Target, a YpoC family protein from Bacillales: MIAVNKQLISQIAVDDWYAKWDKLSSQIHEAHATRNGQAGQFMLEGIAHFIDFLCKASEIERYDAQQSYELLPLNSGERLAFVQGNPAQYASYRQLDELYKETKKRCARLRI

Starting antibody Fv, numbered sequentially along each chain: VH: EVKLLESGGGLVQPGGSLKLSCAASGFTVSDDFMNWVRQAPGKGLEWIGEIKPDGSTANYTPSLKDKFIISRDNAKNTLYLQMIKVRSEDTALYYCVRIPLLLSVKPSWGQGTLVTVSA VL: QAVVTQESALTTSPGETVTLTCRSSTGDVNDGYNVNWVQEKPDHLFTGLIGGTNTRYPGVPARFSGSLIGDKAALTITGAQTEDEAIYFCALFYLFVYVFGGGTKLTVL

The two are predicted to dock like this:
């Protein structure tokens, strides 16, 4: 299991990270609602931003789906694989949003 | 104590094939991301691709995808680069590079093997 | 298709602070990138300096630091030394692809 560096998941660091997702998720929701075709592009940004946080907080070079991560919620490997394979689908947006919310909550528990 | 030794370079004609090897010691190649990088004469570095731990998936620079195949043999602790239908612009030093998953472990570079594509 | 751009050459003096930059043709270098810095010395001696954008690898002197500055990645050498004369490459990792910059030749006089 790949450990998290708890000093890198401070409330300030997590809140700054999550704030970008708040903006992206609003754009993705609107893209699906208006069917403007931009949801996939914003989803790729959101996926990259999620993985970047994992790598930085876990002090790793890159994400490997075969690894287990202390930072990540239950079944994250399968959930991320679905999201990465289907970025334009509404179901992938919902899944990524759940991953962000669960990871934020998990960071709060790991800090203690 | 980590060593990477590339071999199999040499002179090859345009349109030919060549398979490069990278013998590893001091670590197990299936534990890390293994990469191929090349450097043409007088030029910078170009990433060719990687093979993941366990060897199930390789990723390539998109423009190079049909020119190269990365593989490995875990029993021999060896990484391979298959070169397909080589062209003069493929003349370069070819390096294998170990990039460990953990940032607490420093990357390792081989010394390179020279491929010269000449008629 | 991204083109990664670095200064072709920089000159500094021992004890000075120098900053090398790394720019992407696709836009701002942001936290969606994972930035690596590699030093090349003669003859083709490559040493990893920075991974994960801002993490020094073990054994790398503390004078080397990685960061994001504005729309670019940066390698800063605080108190340059004569042995820091080398070629420095950045590599940007984004969407499963590494792209190297052209390299910066640093001269320390």
């Amino acid at each position: 299991m790949i450990a998290v560096n708890k000093q890198l998941i401070s409330q300030i660091a997590v809140d700054d990270w999550y704030a970008k997702w708040d903006k992206l998720s609003s754009q993705i929701h609107e893209a699906h609602a208006t069917r403007n075709g931009q949801a996939g592009q914003f989803m790729l940004e959101g996926i990259a931003h999620f993985i970047d946080f994992l790598c930085k907080a876990s002090e790793i070079e890159r994400y490997d789906a075969q690894q287990s991560y202390e930072l990540l919620p239950l079944n994250s490997g399968e959930r991320l694989a679905f999201v990465q394979g289907n970025p334009a689908q509404y179901a992938s947006y919902r899944q990524l949003d759940e991953l962000y919310k669960e990871t934020k909550k998990r960071c709060a528990r790991l800090r203690i | 104590e980590v060593k990477l030794l590339e071999s199999g370079g040499g002179l090859v004609q345009p349109g030919g094939s060549l398979k490069l090897s990278c013998a590893a010691s001091g670590f197990t190649v299936s534990d890390d991301f293994m990469n191929w990088v090349r450097q043409a004469p007088g030029k910078g570095l170009e990433w060719i691709g990687e093979i993941k731990p366990d060897g199930s998936t390789a990723n390539y620079t998109p423009s190079l995808k049909d020119k190269f195949i990365i593989s490995r043999d875990n029993a021999k602790n060896t990484l391979y680069l298959q070169m397909i239908k080589v062209r003069s612009e493929d003349t370069a030093l070819y390096y294998c590079v170990r990039i460990p998953l953990l940032l607490s472990v420093k990357p390792s570079w081989g010394q390179g093997t020279l491929v010269t594509v000449s008629a | 298709q991204a083109v990664v751009t670095q200064e072709s050459a920089l000159t500094t003096s021992p004890g000075e602070t120098v900053t090398l930059t790394c720019r992407s043709s696709t836009g701002d270098v942001n936290d969606g990138y994972n930035v690596n810095w590699v030093q090349e010395k003669p003859d083709h001696l490559f040493t990893g300096l920075i991974g994960g954008t801002n993490t020094r690898y073990p054994g790398v002197p503390a004078r080397f630091s990685g960061s994001l500055i504005g729309d670019k990645a940066a390698l800063t050498i605080t108190g340059a030394q004569t042995e820091d004369e080398a070629i420095y490459f950045c590599a940007l990792f984004y969407l499963f692809v590494y792209v190297f910059g052209g390299g910066t030749k640093l001269t320390v006089l």

All structures and binding outcomes described here were computed rather than measured.

## Mutant 1: heavy-chain D32S

Heavy-chain Asp32, in CDR-H1, had no stable contact with the target. Its replacement by serine was predicted to be an improvement on the starting design and was carried forward. Serine made no stable contact either, so the contacts did not explain the gain.

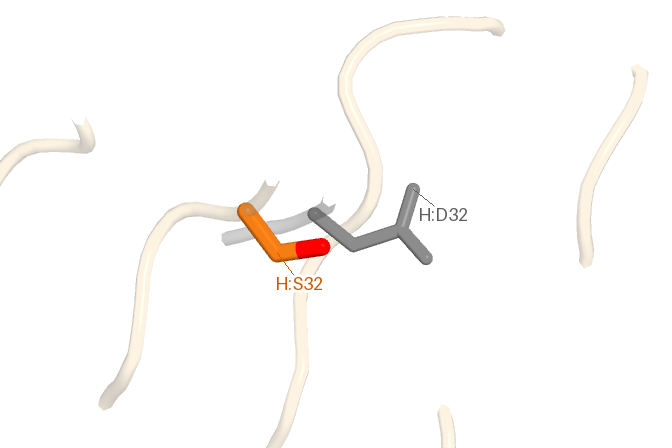
Heavy-chain D32S, with the old side chain in gray and the new one in orange; target residues, blue in close-ups, are too distant to appear here. Only one of the repeated predictions is pictured each time, with dashes for its possible hydrogen bonds; the discussion ignores those that don't recur across predictions.

## Mutant 2: light-chain N34S

Light-chain Asn34, in CDR-L1, hydrogen-bonded to the backbone of target Glu61. The N34S replacement severely hurt predicted binding and was discarded. The mutant could not be placed reliably on the target. Serine may have been too short to reach the backbone as asparagine had.

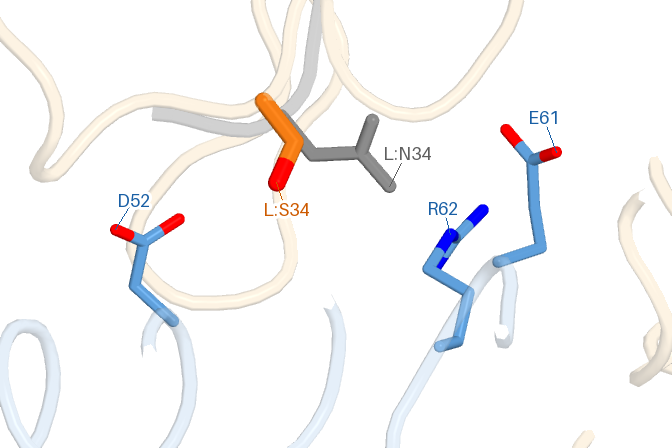
Light-chain N34S, superimposed on the earlier design's pose, with target Asp52, Glu61 and Arg62.

## Mutant 3: heavy-chain F33V

Heavy-chain Phe33, in CDR-H1, rested against target Arg62 and Asp64. Following F33V, predicted binding was reduced, and phenylalanine was retained. Valine only grazed target Arg62, although light-chain Tyr57 gained packing against target Glu61. The small branched side chain probably could not cover the surface spanned by the aromatic ring.

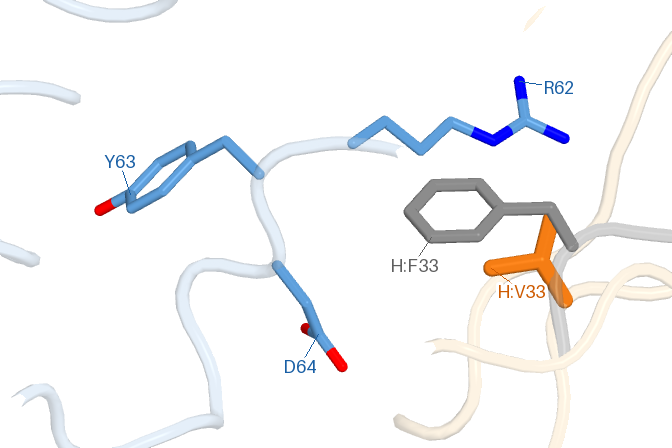
Heavy-chain F33V, with target Arg62, Tyr63 and Asp64.

## Mutant 4: heavy-chain P100H

Heavy-chain Pro100, in CDR-H3, made only marginal contact with target Glu61. The model indicated that P100H weakened the interface, and it was not kept. Histidine had the same marginal contact, leaving no direct explanation. Proline restricts the backbone and may have helped hold the loop in shape.

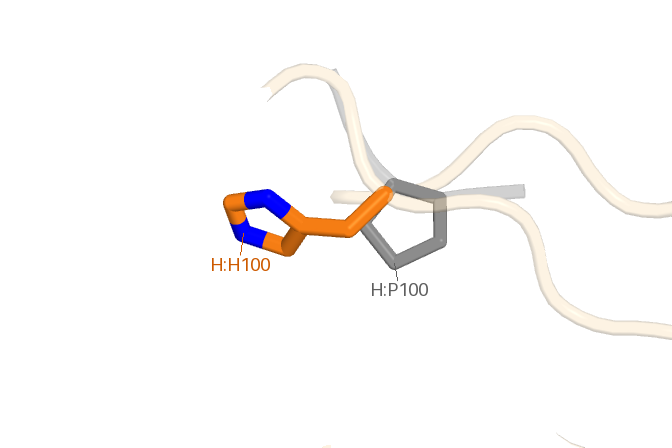
Heavy-chain P100H, with no target residue near enough to be drawn.

## Mutant 5: light-chain N34R

Light-chain Asn34, with its hydrogen bond to the backbone of target Glu61, was next replaced by arginine. Following N34R, the antibody was predicted to bind more strongly, and this mutant, which also carried heavy-chain D32S, became the best design so far.

Arginine formed a salt bridge with target Asp52 and lay against target Asp52, Cys55 and Arg62. Elsewhere, heavy-chain Asp54 gained a hydrogen bond to target Gln66, and light-chain Asp31 came to rest against target Asp52. A long, positively charged side chain probably suited this acidic surface by reaching a carboxylate that asparagine had not engaged.

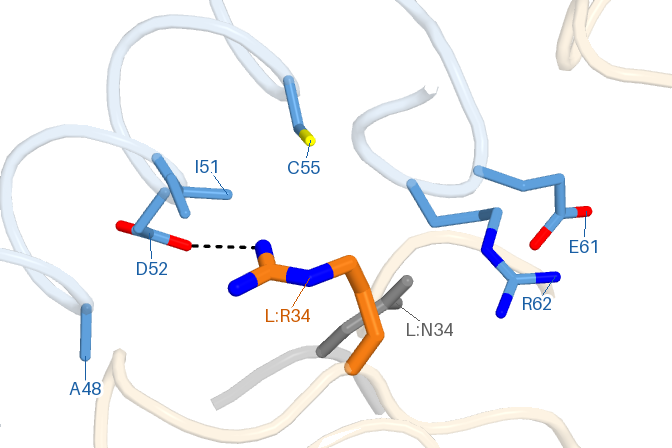
Light-chain N34R, with target residues including Asp52, Cys55, Glu61 and Arg62.

## Mutant 6: light-chain D31S

Light-chain Asp31, in CDR-L1, formed a salt bridge with target Lys20 and a hydrogen bond to target His49, but also lay against the like charge of target Asp52. D31S was a predicted improvement on the best design so far and was carried forward alongside heavy-chain D32S and light-chain N34R.

Serine kept only a hydrogen bond to target Lys20. Light-chain Arg34 gained a hydrogen bond to the backbone of target Ile60, and the backbone of light-chain Gly52 gained one to target Glu61. Heavy-chain Pro53 now packed against target Asp64, while heavy-chain Asp54 lost its hydrogen bond to target Gln66. Relief of the repulsion between carboxylates probably outweighed the lost salt bridge.

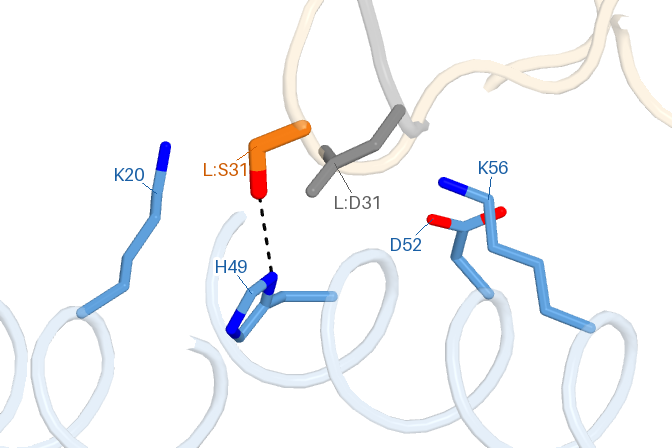
Light-chain D31S, with target Lys20, His49, Asp52 and Lys56.

## Mutant 7: heavy-chain L103A

Heavy-chain Leu103, in CDR-H3, lay along target Glu59, Ile60 and Glu61, and its backbone hydrogen-bonded to that of Glu59. The L103A replacement greatly hurt predicted binding and was rejected. Alanine kept the same contacts, although the bond from light-chain Gly52 to target Glu61 disappeared. The contacts alone therefore explained little of so large a loss. A methyl group probably buried much less of the target loop than leucine had.

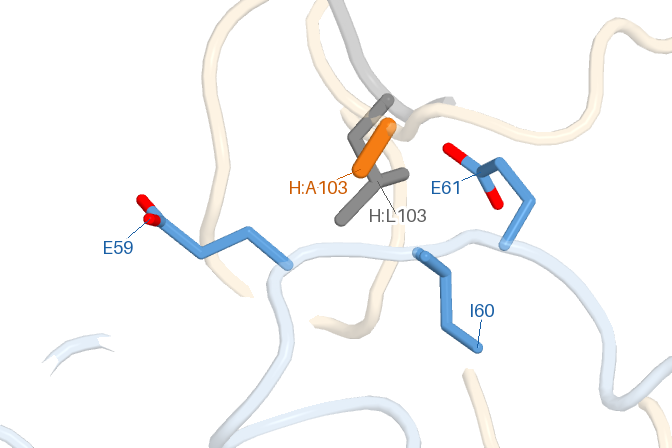
Heavy-chain L103A, with target Glu59, Ile60 and Glu61.

## Mutant 8: heavy-chain L101N

Heavy-chain Leu101, in CDR-H3, packed against target Ile60 and Gln67 and shared a backbone-to-backbone hydrogen bond with target Glu61. Following L101N, computed binding was reduced, so leucine stayed.

Asparagine preserved the backbone bond but lost the packing. Target Glu61 lost its contacts with heavy-chain Ile99 and light-chain Tyr57, while gaining a hydrogen bond from light-chain Tyr98. Light-chain Arg34 lost its bond to the target Ile60 backbone and lay near the like charge of target Arg62. A polar amide was probably a poor partner for the nonpolar side chain of target Ile60.

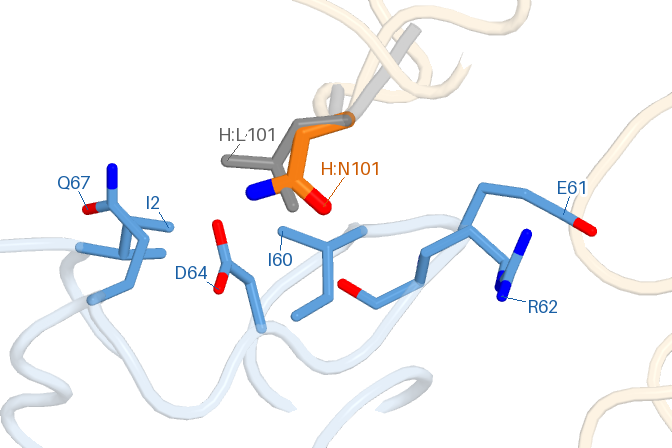
Heavy-chain L101N, with target residues including Ile2, Ile60, Glu61 and Gln67.

## Mutant 9: light-chain R34I

Light-chain Arg34 paired with target Asp52, touched target Cys55 and hydrogen-bonded to the backbone of target Ile60 and Glu61. According to the model, R34I greatly weakened the interface, and arginine was retained. Isoleucine kept only the Cys55 contact. Target Glu61 gained packing from light-chain Tyr57 but lost its bond to light-chain Gly52. Nonpolar contact apparently could not substitute for the charge and hydrogen-bond donors of arginine.

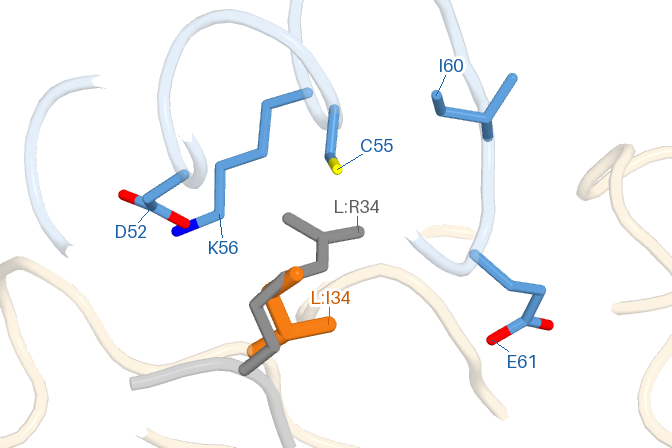
Light-chain R34I, with target Asp52, Cys55, Lys56, Ile60 and Glu61.

## Mutant 10: light-chain N36D

Light-chain Asn36, in CDR-L1, hydrogen-bonded to target Glu61. Following N36D, the antibody was expected to bind more weakly, and the replacement was dropped. Aspartate placed a negative charge beside that glutamate. Light-chain Gly52 lost its bond to target Glu61, and light-chain Tyr98 lost its hydrogen bond and packing with target Arg62. Since the two side chains are similar in size, exchanging a donor for a repelling charge was the likely cause.

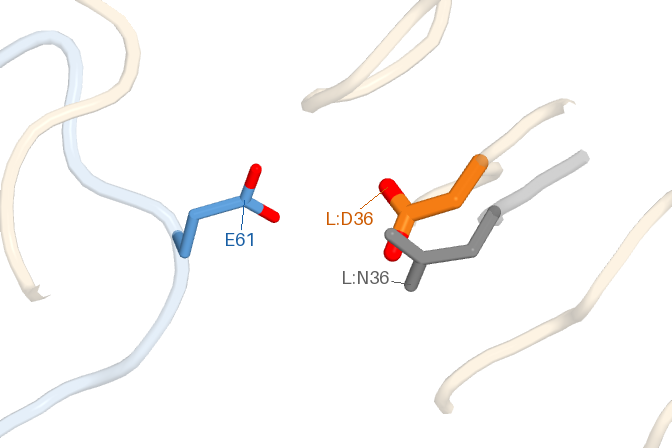
Light-chain N36D, with target Glu61.

## Mutant 11: heavy-chain P53D

Heavy-chain Pro53, in CDR-H2, sat against target Asp64, and its backbone hydrogen-bonded to target Gln66. P53D was a predicted regression from the best design so far and was not adopted.

Aspartate made no lasting target contact, and light-chain Gly52 lost its bond to target Glu61. Heavy-chain Lys52 gained a salt bridge with target Asp64, heavy-chain Asp54 a hydrogen bond to target Gln66, and light-chain Leu95 packing against target Ala48. These gains apparently did not make up for the fit of the compact, rigid proline.

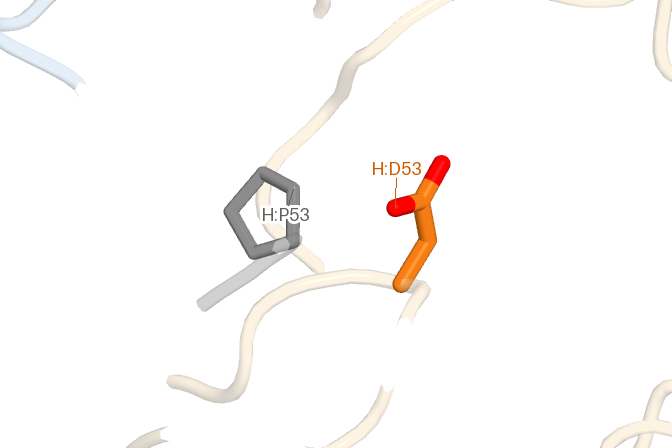
Heavy-chain P53D, with the earlier binder superimposed on the new pose and no target residue near enough to be drawn.

## Mutant 12: heavy-chain P53R

The same heavy-chain proline, in contact with target Asp64 and Gln66, was then replaced by arginine. The P53R replacement severely hurt modelled binding, and proline remained. Arginine formed a salt bridge with target Asp64, but the proline's packing and backbone bond were lost, as was the bond from light-chain Gly52 to target Glu61. With either charge disfavored, shape and rigidity probably mattered more here than charge pairing.

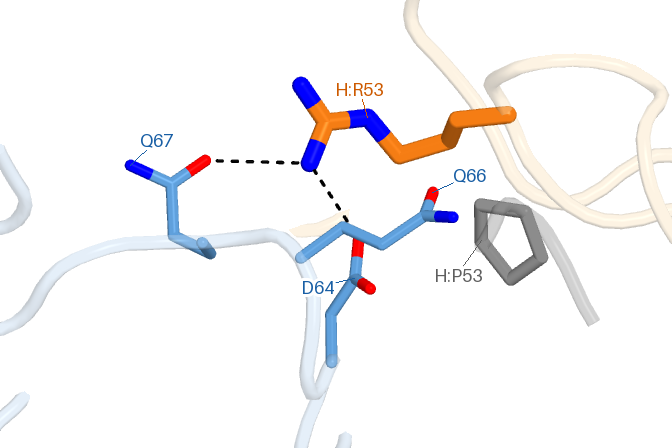
Heavy-chain P53R, with target Asp64, Gln66 and Gln67.

## Mutant 13: light-chain R34Y

Light-chain Arg34, which engaged target Asp52, Cys55 and the backbone of Ile60 and Glu61, was replaced by tyrosine. Following R34Y, predicted binding was sharply reduced, and the mutant was discarded. No dependable bound arrangement emerged, so new contacts could not be assigned. The rigid, uncharged ring probably could not reproduce the polar interactions of the flexible arginine.

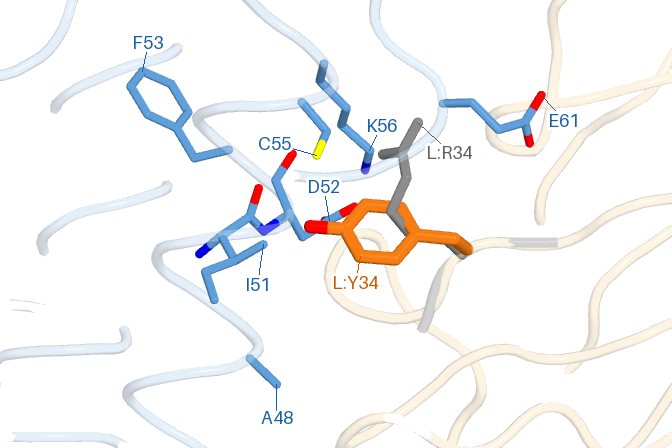
Light-chain R34Y, superimposed on the earlier design's pose, with target residues including Asp52, Cys55 and Glu61.

## Mutant 14: light-chain G32I

Light-chain Gly32, in CDR-L1, lightly brushed target Ala48, His49 and Asp52. In the model, G32I weakened the interface, so glycine was kept. Isoleucine made only glancing contacts with target Lys20, Glu45, Ala48 and His49, which did not explain the decline. A bulky, branched residue may have disturbed a loop conformation that glycine allowed.

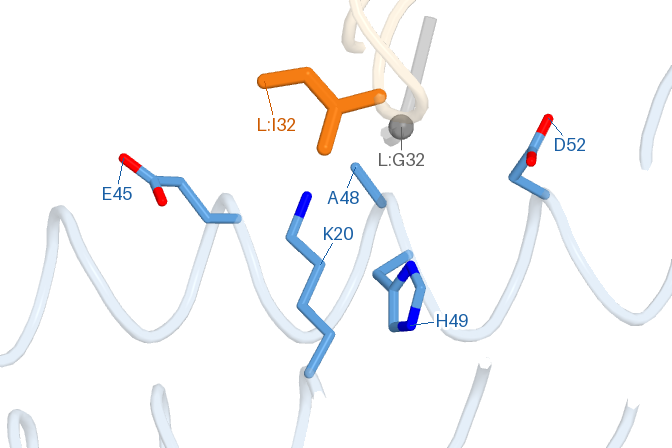
Light-chain G32I, with target Lys20, Glu45, Ala48, His49 and Asp52.

## Mutant 15: light-chain L95V

Light-chain Leu95, in CDR-L3, leaned on target Leu44. Following L95V, the antibody was predicted to bind about as strongly as before, and the best design so far was left unchanged. Valine made no persistent target contact, suggesting that the packing against target Leu44 contributed little.

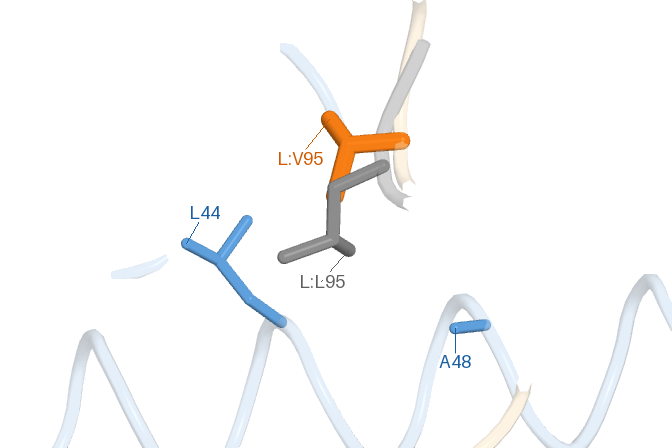
Light-chain L95V, with target Leu44 and Ala48.

## Mutant 16: light-chain L95N

Light-chain Leu95, still touching target Leu44, was next replaced by asparagine. L95N was a computed regression from the best design so far and was set aside.

Like valine, asparagine had no stable target contact. In this mutant, however, heavy-chain Pro53 also lost its packing against target Asp64, light-chain Ser31 its bond to target Lys20, and light-chain Arg34 its bond to the target Ile60 backbone. Because valine was tolerated, the likelier cause was a polar side chain unsettling the wider interface, rather than the missing contact with target Leu44.

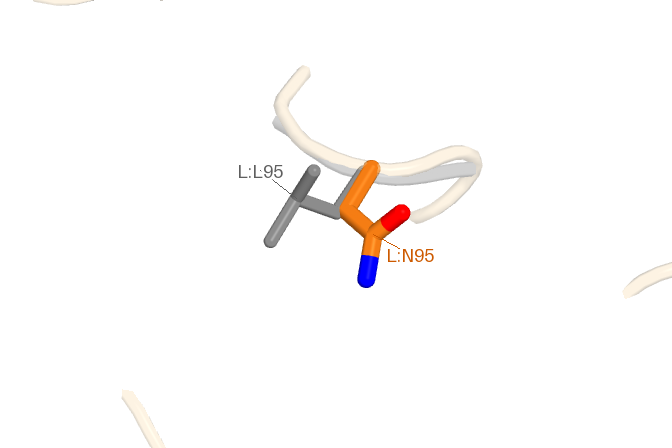
Light-chain L95N, with the earlier binder superimposed on the new pose and no target residue near enough to be drawn.

## Mutant 17: heavy-chain E50S

Heavy-chain Glu50, in CDR-H2, formed a salt bridge with target Arg62. The E50S replacement greatly hurt predicted binding and was rejected. The mutant's position on the target was uncertain. Serine lacks both the charge and the reach of glutamate, which suggested that the salt bridge was an important anchor.

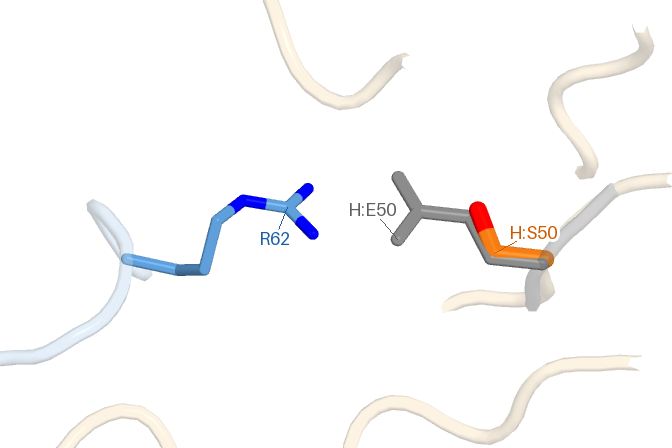
Heavy-chain E50S, superimposed on the earlier design's pose, with target Arg62.

## Best design and target preferences

The best design overall was mutant 6, combining heavy-chain D32S with light-chain D31S/N34R. Its predicted binding was far better than that of the starting design, and its interface was modelled with confidence.

Final sequence: VH: EVKLLESGGGLVQPGGSLKLSCAASGFTVSDSFMNWVRQAPGKGLEWIGEIKPDGSTANYTPSLKDKFIISRDNAKNTLYLQMIKVRSEDTALYYCVRIPLLLSVKPSWGQGTLVTVSA VL: QAVVTQESALTTSPGETVTLTCRSSTGDVNSGYRVNWVQEKPDHLFTGLIGGTNTRYPGVPARFSGSLIGDKAALTITGAQTEDEAIYFCALFYLFVYVFGGGTKLTVL

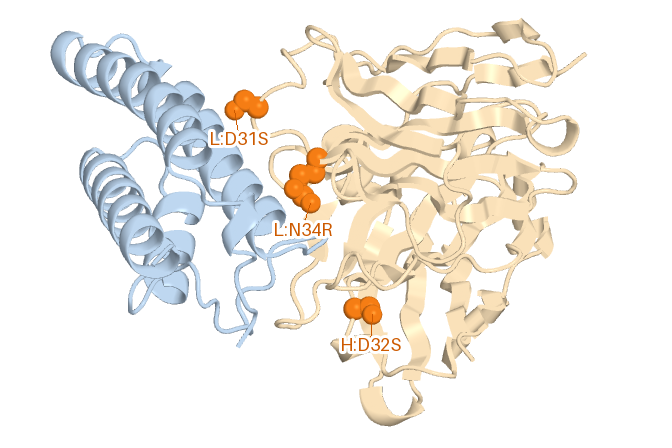
The final complex, with the target in pale blue, the binder in pale orange and the side chains of heavy-chain D32S and light-chain D31S/N34R as orange spheres.

The predictions favored a binder that gripped the target loop from Glu59 to Gln67 and complemented the charge of Asp52 on the neighboring helix. On the heavy chain, this meant sizeable nonpolar side chains at Leu101 and Leu103, an aromatic ring at Phe33, an acidic Glu50 opposite target Arg62, and prolines at positions 53 and 100. Serine was preferred to aspartate at heavy-chain position 32, for reasons the contacts did not reveal. On the light chain, the predictions favored a long, positive Arg34 facing target Asp52, a small neutral Ser31, glycine at position 32 and a hydrogen-bond donor at Asn36. Light-chain position 95 accepted either leucine or valine.

The predictions disfavored acidic residues beside target Asp52 or Glu61, smaller side chains at heavy-chain positions 33 and 103, and polar asparagine at heavy-chain position 101 or light-chain position 95. They also argued against giving up the salt bridges of heavy-chain Glu50 and light-chain Arg34, or trading heavy-chain Pro53 for a charged residue, even one that formed a new salt bridge.